A nanobody against a Flavobacteriaceae heavy-metal-associated domain protein

The target is a heavy-metal-associated domain-containing protein from Flavobacteriaceae, possibly one domain of a longer chain. The site spans two helices and nearby loops, with acidic side chains beside hydrophobic ones.

Target sequence: MFVKHKSLTLKYLNSTRTVLLILKDKIMSILTDNVIPGNHGKIFGTNAIEDLDLLEIKSSLLELDGIKDVLLNTDIFPREFTVHTSKMIPISAIENRVKLVGFHAIPKGLFEL

Starting nanobody: QVQLQESGGGLVQAGGSLRLSCTVSGRISAAGTMGWFRQAAGKGREFVAAMRNFSGRTYHTDSVKGRFTISKDSAKNTMYLQMNSLKPEDTAVYYCAHREGGPYVSDPDKYDNWGQGTQVTVSS

In silico complex, binder last:
Amino acid sequence: MFVKHKSLTLKYLNSTRTVLLILKDKIMSILTDNVIPGNHGKIFGTNAIEDLDLLEIKSSLLELDGIKDVLLNTDIFPREFTVHTSKMIPISAIENRVKLVGFHAIPKGLFEL
Amino acid sequence: QVQLQESGGGLVQAGGSLRLSCTVSGRISAAGTMGWFRQAAGKGREFVAAMRNFSGRTYHTDSVKGRFTISKDSAKNTMYLQMNSLKPEDTAVYYCAHREGGPYVSDPDKYDNWGQGTQVTVSS
């Protein structure tokens, strides 16, 4: 729902610092949707189900430079895993590697935006 | 189109060995899986072994673990099934098959491409 009230709109537009802070927050949100910062964890959903397949995903991801650990969550369906990074990693690098192993990975949180 | 051709079947005495080959023509995805299935007379197709194309991870049904080994030669586009310590219960037509990625490598309904089969007969 757009804001139509004249005084609220003008107040918002005249607050340059507030507009810059909102734009900064949007830019940071876009960056976190496309990359995982170093020393962060990111949760992914996957169509892998069986423990051996999840272990294969983990082993394959750990071969990528900048991945510190992969934690499997087998208590949930669809299955999840969390990638912990030591440097900035594109989300696509993880998605493409999981696809090569024979599965799909979907970053969690993208659907909340 | 992917085409698969099995070879190496035959008659062997119990305790003997055979190596089956599956030659692949056409393009298969690195993300895919190659499998071996077998069908004894009057029965459905039974999972034997599979290998993920990219990772090389292998899967074996319990009754063949330690006796059968799946492998590949990428230069020859050929997958192998080394069958050792053969038993009469291993008698069947053996099929190689290919599927895309995904879970449940032992489910024959997930495989899209099949070879013609090669007969393996194990005598007492």

Numbering is sequential along each chain, not by an antibody scheme. All structures and outcomes here are computed, not measured.

Initially, the binder's CDR2 faces the acidic helix: Arg52 and Tyr59 engage target Asp53, while Ser55 and Arg57 engage target Glu56. Binder Ala31 in CDR1 and Phe54 in CDR2 rest against the other helix, around target Leu100. CDR3 covers target Ile49 and Phe103, and its Gly102 makes a backbone hydrogen bond with the target's own Gly102. Each design is built on the best so far, the incumbent, and its substitutions carry forward only if it comes out ahead.

1. R52Y and S55D, both in CDR2, are predicted to impair binding. Tyrosine cannot keep Arg52's salt bridge to target Asp53, and aspartate puts a negative charge where serine hydrogen-bonds to target Glu56. No reliable pose emerges, so a charge mismatch is only an inference.

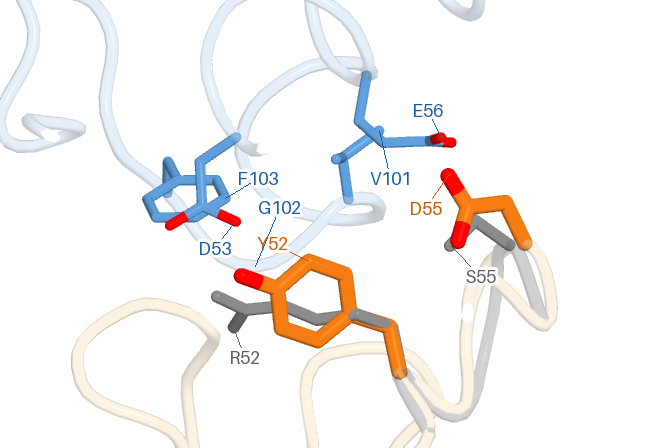
R52Y and S55D overlaid on the incumbent's pose near target Asp53 and Glu56, with old side chains gray, new ones orange and target residues blue. Throughout, dashed lines are the polar contacts of just the one model drawn; only those that persist from model to model count as bonds in the text.

2. With R52L and Y59K, predicted affinity falls. The arginine's salt bridge and the tyrosine's hydrogen bond both go to target Asp53, and replacing both partners may be why the binder has no clear placement.

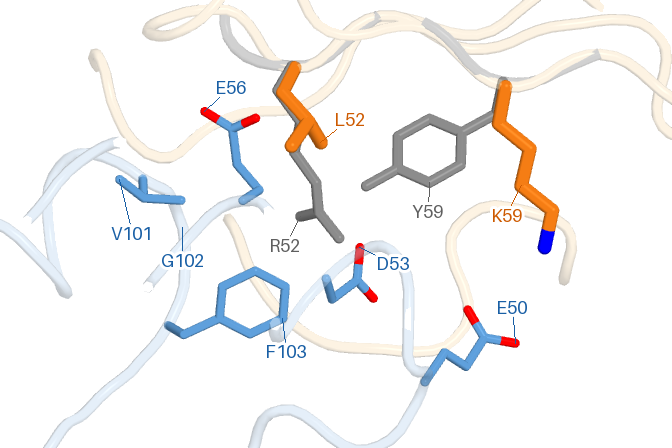
R52L and Y59K overlaid on the incumbent's pose near target Glu50, Asp53 and Phe103.

3. A30I in CDR1 and F54S in CDR2 come out behind in the prediction. Ala30 only grazes target Leu100, whereas Phe54 lies against target Arg97, Leu100 and Val101. Serine probably gives up that packing, though the new pose is uncertain.

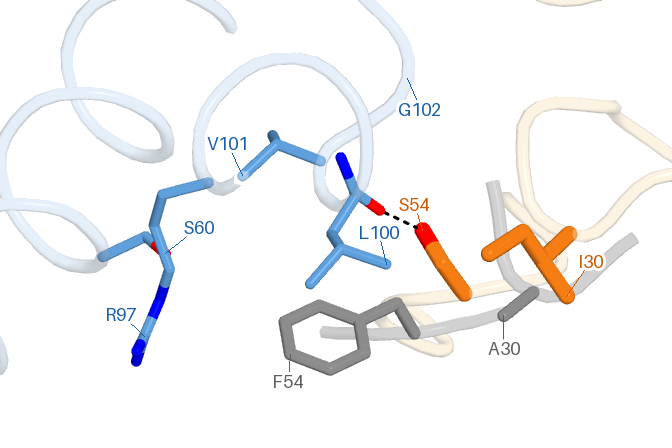
F54S and A30I near target Arg97, Leu100 and Val101.

4. A30R in CDR1 and R57N in CDR2 are predicted to improve binding greatly, making this the incumbent. Arg30 still only brushes target Leu100. Position 57 trades its salt bridge with target Glu56 for packing against target Leu52, and binder Phe54 leaves target Arg97. The shorter, neutral asparagine may fit the helix better, but neither substitution is tested alone.

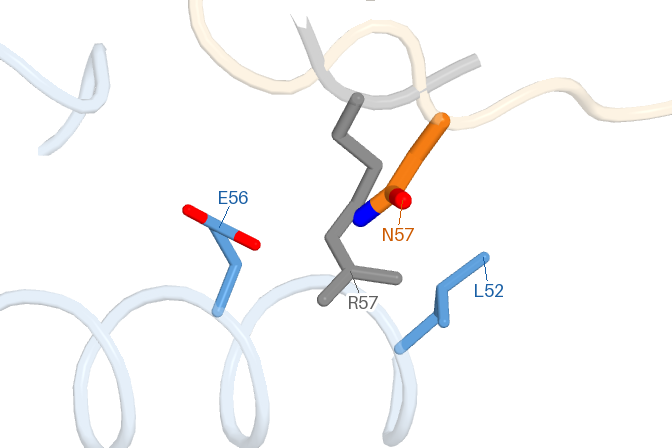
R57N beside target Leu52 and Glu56.

5. R30A, N57R and P103V are strongly disfavored by the calculation. This amounts to the starting nanobody with valine replacing the CDR3 proline, which in the incumbent sits against target Asn47 and Ile49. The start has a defined pose and this design does not, suggesting that proline's rigid ring helps shape the loop.

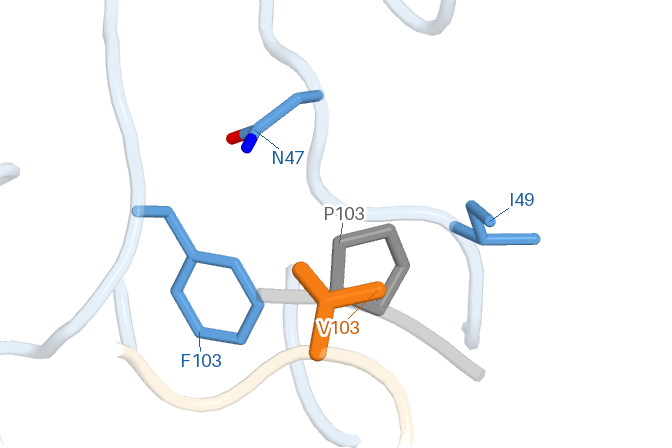
P103V near target Asn47, Ile49 and Phe103.

6. G32S, N53W and R99K, one in each CDR, come out ahead in the prediction and are carried forward. None of these positions touches the target consistently, before or after. Elsewhere, binder Arg30 gains a salt bridge to target Glu63 and packing against Leu100, while approaching the target's like-charged Arg97. Binder Arg52 loses its bridge to target Asp53, and binder Phe54 leaves target Leu100 and Val101. The benefit looks indirect, perhaps through loop conformation, and cannot be assigned to one substitution.

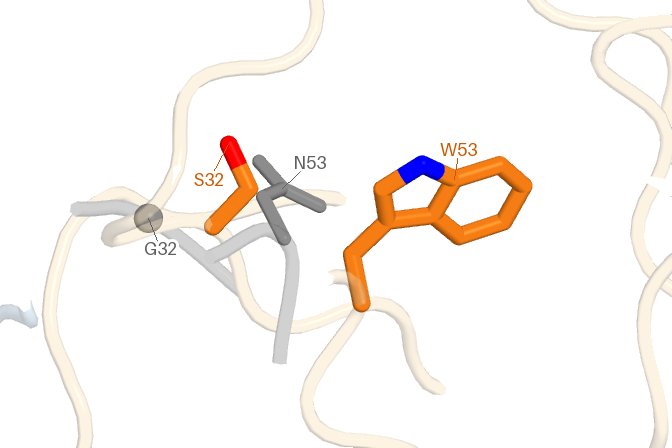
G32S and N53W, with no target residue near enough to draw.

7. Predicted affinity falls steeply with Y59K in CDR2 and G101T in CDR3. Tyr59 lies across target Glu50 and Leu52 and hydrogen-bonds to Asp53; lysine merely skims the first two. Threonine, like glycine, hardly meets target Gly102. Binder Arg52 also switches its salt bridge from target Glu56 to Asp53. Even beside acids, a positive charge seems a poor exchange for the aromatic ring.

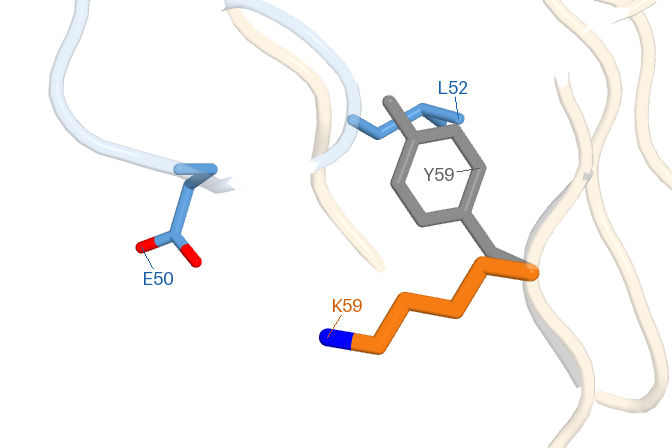
Y59K near target Glu50 and Leu52, with the incumbent overlaid on the new pose.

8. E100D and P103F, both in CDR3, give a design predicted to bind far more weakly. Glu100 has no stable target contact, while Pro103 nestles against target Asn47 and Phe103. That makes losing proline the likelier cause, although the variant cannot be placed reliably.

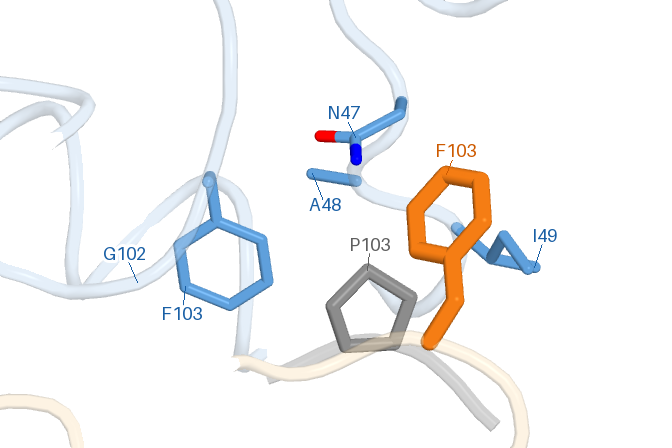
P103F overlaid on the incumbent's pose near target Asn47, Ile49 and Phe103.

9. Combining Y59K, G101T and P103F is predicted to impair binding severely. Lysine again loses the tyrosine's interactions, and threonine makes no lasting contact. Phenylalanine keeps proline's packing partners, but the backbone bond between binder Gly102 and target Gly102 disappears, hinting at a distorted CDR3. Binder Asn57 also shifts its hydrogen bond from the backbone of target Leu52 to Glu56.

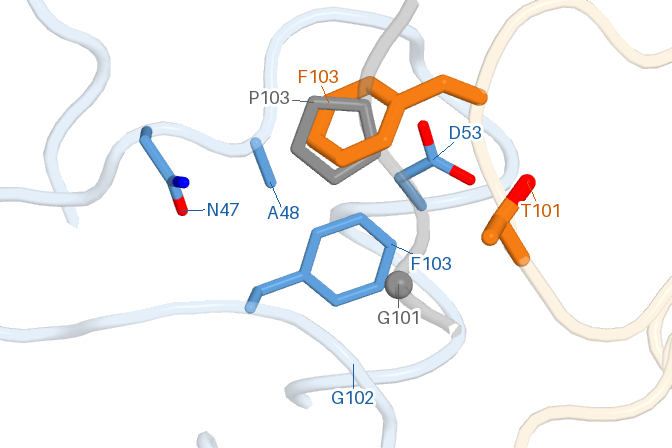
P103F and G101T near target Asn47, Gly102 and Phe103.

10. R30A, F54L and N57R finish far behind in the prediction. Alanine cannot bridge to target Glu63, and arginine replaces the asparagine that bonds to the backbone of target Leu52. Binder Phe54 has no steady contact in the incumbent, so the two reversions seem more suspect, but there is no dependable pose to check.

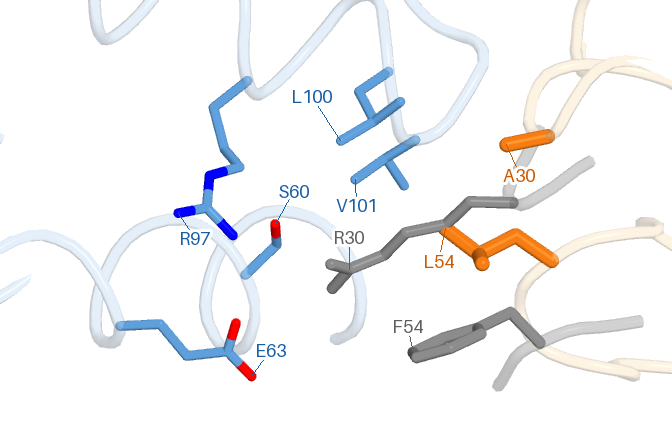
R30A and F54L near target Glu63, Arg97, Leu100 and Val101.

11. The calculation heavily disfavors N57R, T58F and Y59S, consecutive substitutions in CDR2. In the incumbent, Asn57 and Tyr59 press against target Leu52 and Thr58 grazes it. The new side chains probably spoil that fit, and the docking becomes uncertain.

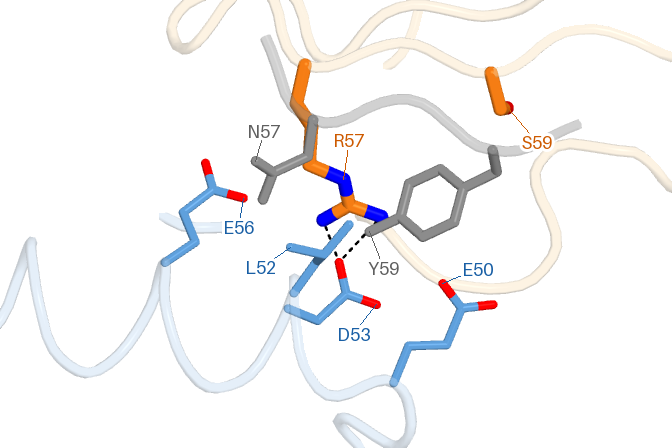
N57R and Y59S near target Glu50, Leu52, Asp53 and Glu56.

12. P103F and K110E in CDR3 lower predicted affinity sharply. Position 103 keeps target Asn47 but moves from target Phe103 to His104, while position 110 has no consistent contact either way. Binder Tyr59 loses target Glu50, and binder Tyr104 loses target Ile49, as though the larger ring unsettles the surrounding interface.

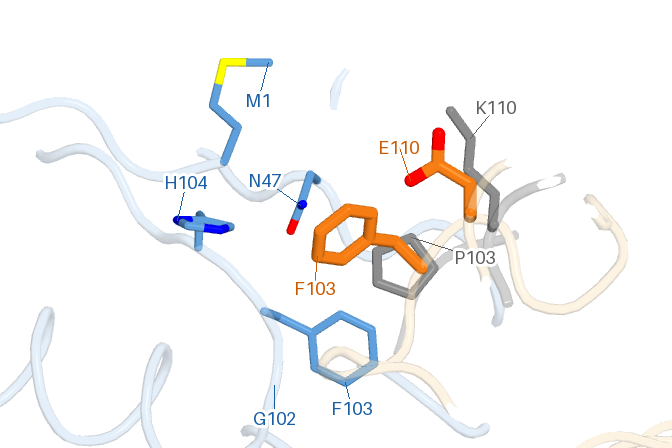
P103F and K110E, with target Asn47, Phe103 and His104.

13. With N57Y, P103S and Y104R, the nanobody is predicted to bind much more weakly. These replace the CDR2 amide bonded to target Leu52 and the CDR3 rings covering target Asn47, Phe103 and Ile49. No convincing pose remains, and the effects cannot be separated.

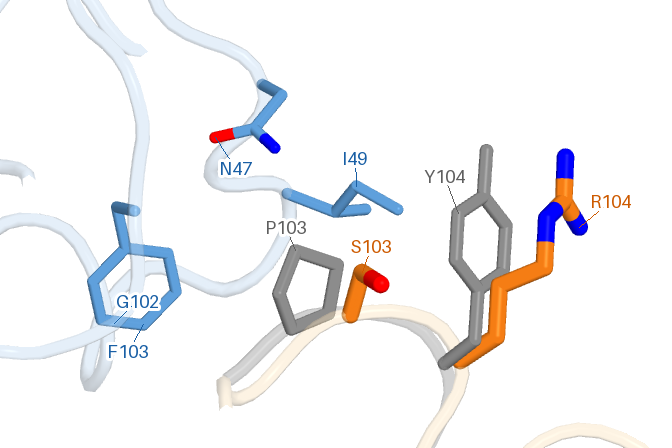
P103S and Y104R overlaid on the incumbent's pose near target Asn47, Ile49 and Phe103.

14. R52K, N57T and G101A bring a large drop in predicted affinity. Arg52 bridges to target Glu56, lies against Phe103 and hydrogen-bonds to the Val101 backbone. Lysine keeps the charge but lacks arginine's flat, branched donor group. Threonine may not reach the backbone of target Leu52, and binder Gly101 has little contact to lose. With the pose unresolved, these explanations are tentative.

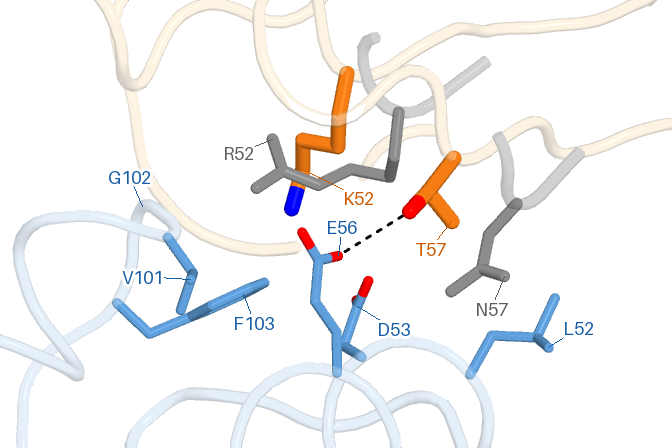
R52K and N57T near target Leu52, Glu56, Val101 and Phe103.

15. S55G and Y59K in CDR2 are strongly disfavored in the prediction. They remove the hydroxyls that bond to target Glu56 and Asp53, respectively. The binder finds no settled position, consistent with a poorer fit to the acidic helix.

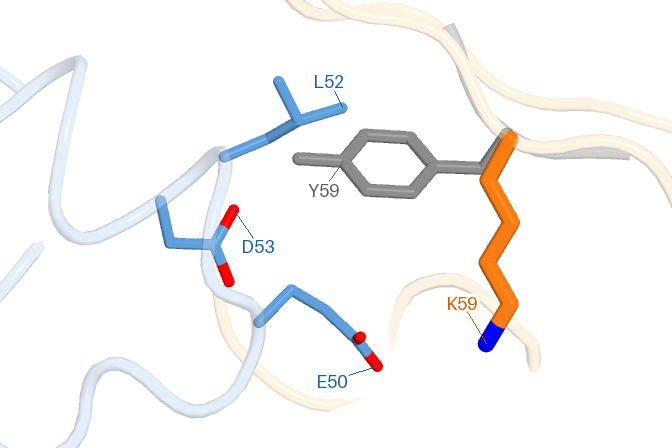
Y59K overlaid on the incumbent's pose near target Glu50, Leu52 and Asp53.

16. N57S and G101F are predicted to impair binding greatly. Where glycine only brushes target Gly102, phenylalanine spreads over target Lys99, Gly102, Phe103 and His104. However, serine loses the backbone bond to target Leu52, binder Arg30 loses its bridge to target Glu63, and binder Arg52 swaps target Glu56 for Asp53. The added packing apparently fails to compensate.

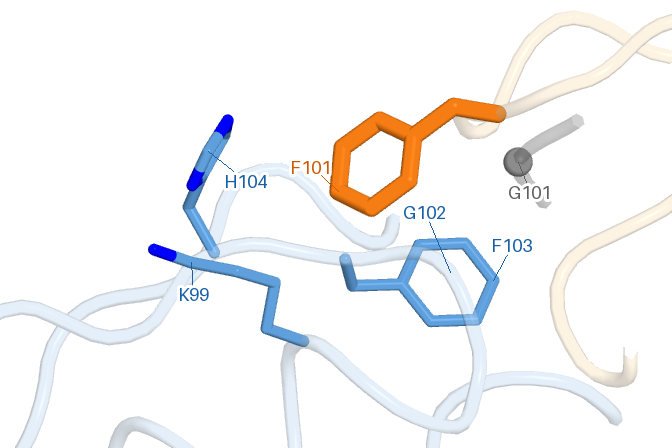
G101F with target Lys99, Gly102, Phe103 and His104.

17. R30A, R52K and P103V come out far behind in the calculation. They replace the arginines bridging to target Glu63 and Glu56 and the proline against target Asn47 and Phe103. Disturbing all three CDRs plausibly explains why no trustworthy pose appears.

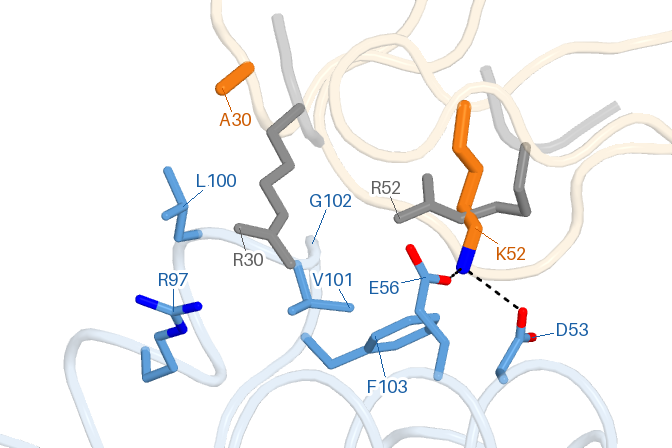
R52K and R30A near target Glu56, Leu100, Val101 and Phe103.

The best overall is design 6, which carries A30R, G32S, N53W, R57N and R99K. It is predicted to bind far more tightly than the start, with moderate confidence in the modelled interface.

Final nanobody: QVQLQESGGGLVQAGGSLRLSCTVSGRISRASTMGWFRQAAGKGREFVAAMRWFSGNTYHTDSVKGRFTISKDSAKNTMYLQMNSLKPEDTAVYYCAHKEGGPYVSDPDKYDNWGQGTQVTVSS

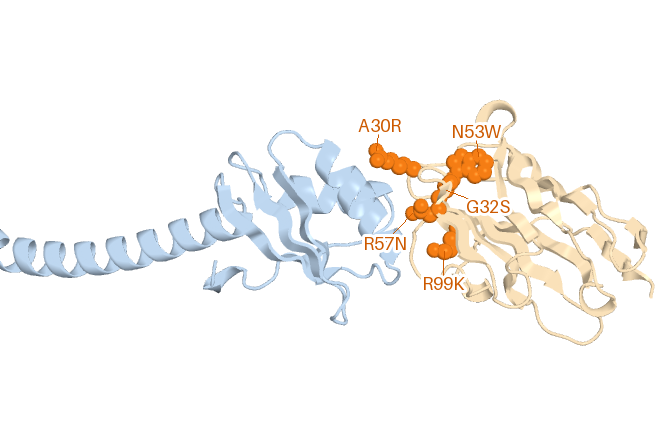
The final complex, with the target pale blue, the binder pale orange and side chains that differ from the start as orange spheres.

The predictions favor a binder that pairs with this target's acids while covering the neighboring hydrophobic surface. That means arginine at binder positions 30 and 52, for target Glu63 and Glu56, and a small hydroxyl side chain at 55, also for Glu56. Asparagine at 57 suits the backbone of target Leu52, and tyrosine at 59 supplies both packing and a hydrogen bond to target Asp53. In CDR3, the favored arrangement is Gly102 for backbone pairing, with Pro103 and Tyr104 against the target loops. Binder Ser32, Trp53 and Lys99 are favored as a group despite lacking steady contacts.

The calculation disfavors designs with lysine at binder position 52 or 59, arginine restored at 57, a larger residue at 101, or a replacement for Pro103. Those substitutions always come with others, so the advice for each position is an inference, but matching charge or adding bulk seems insufficient when the existing hydrogen bonds and packing are lost.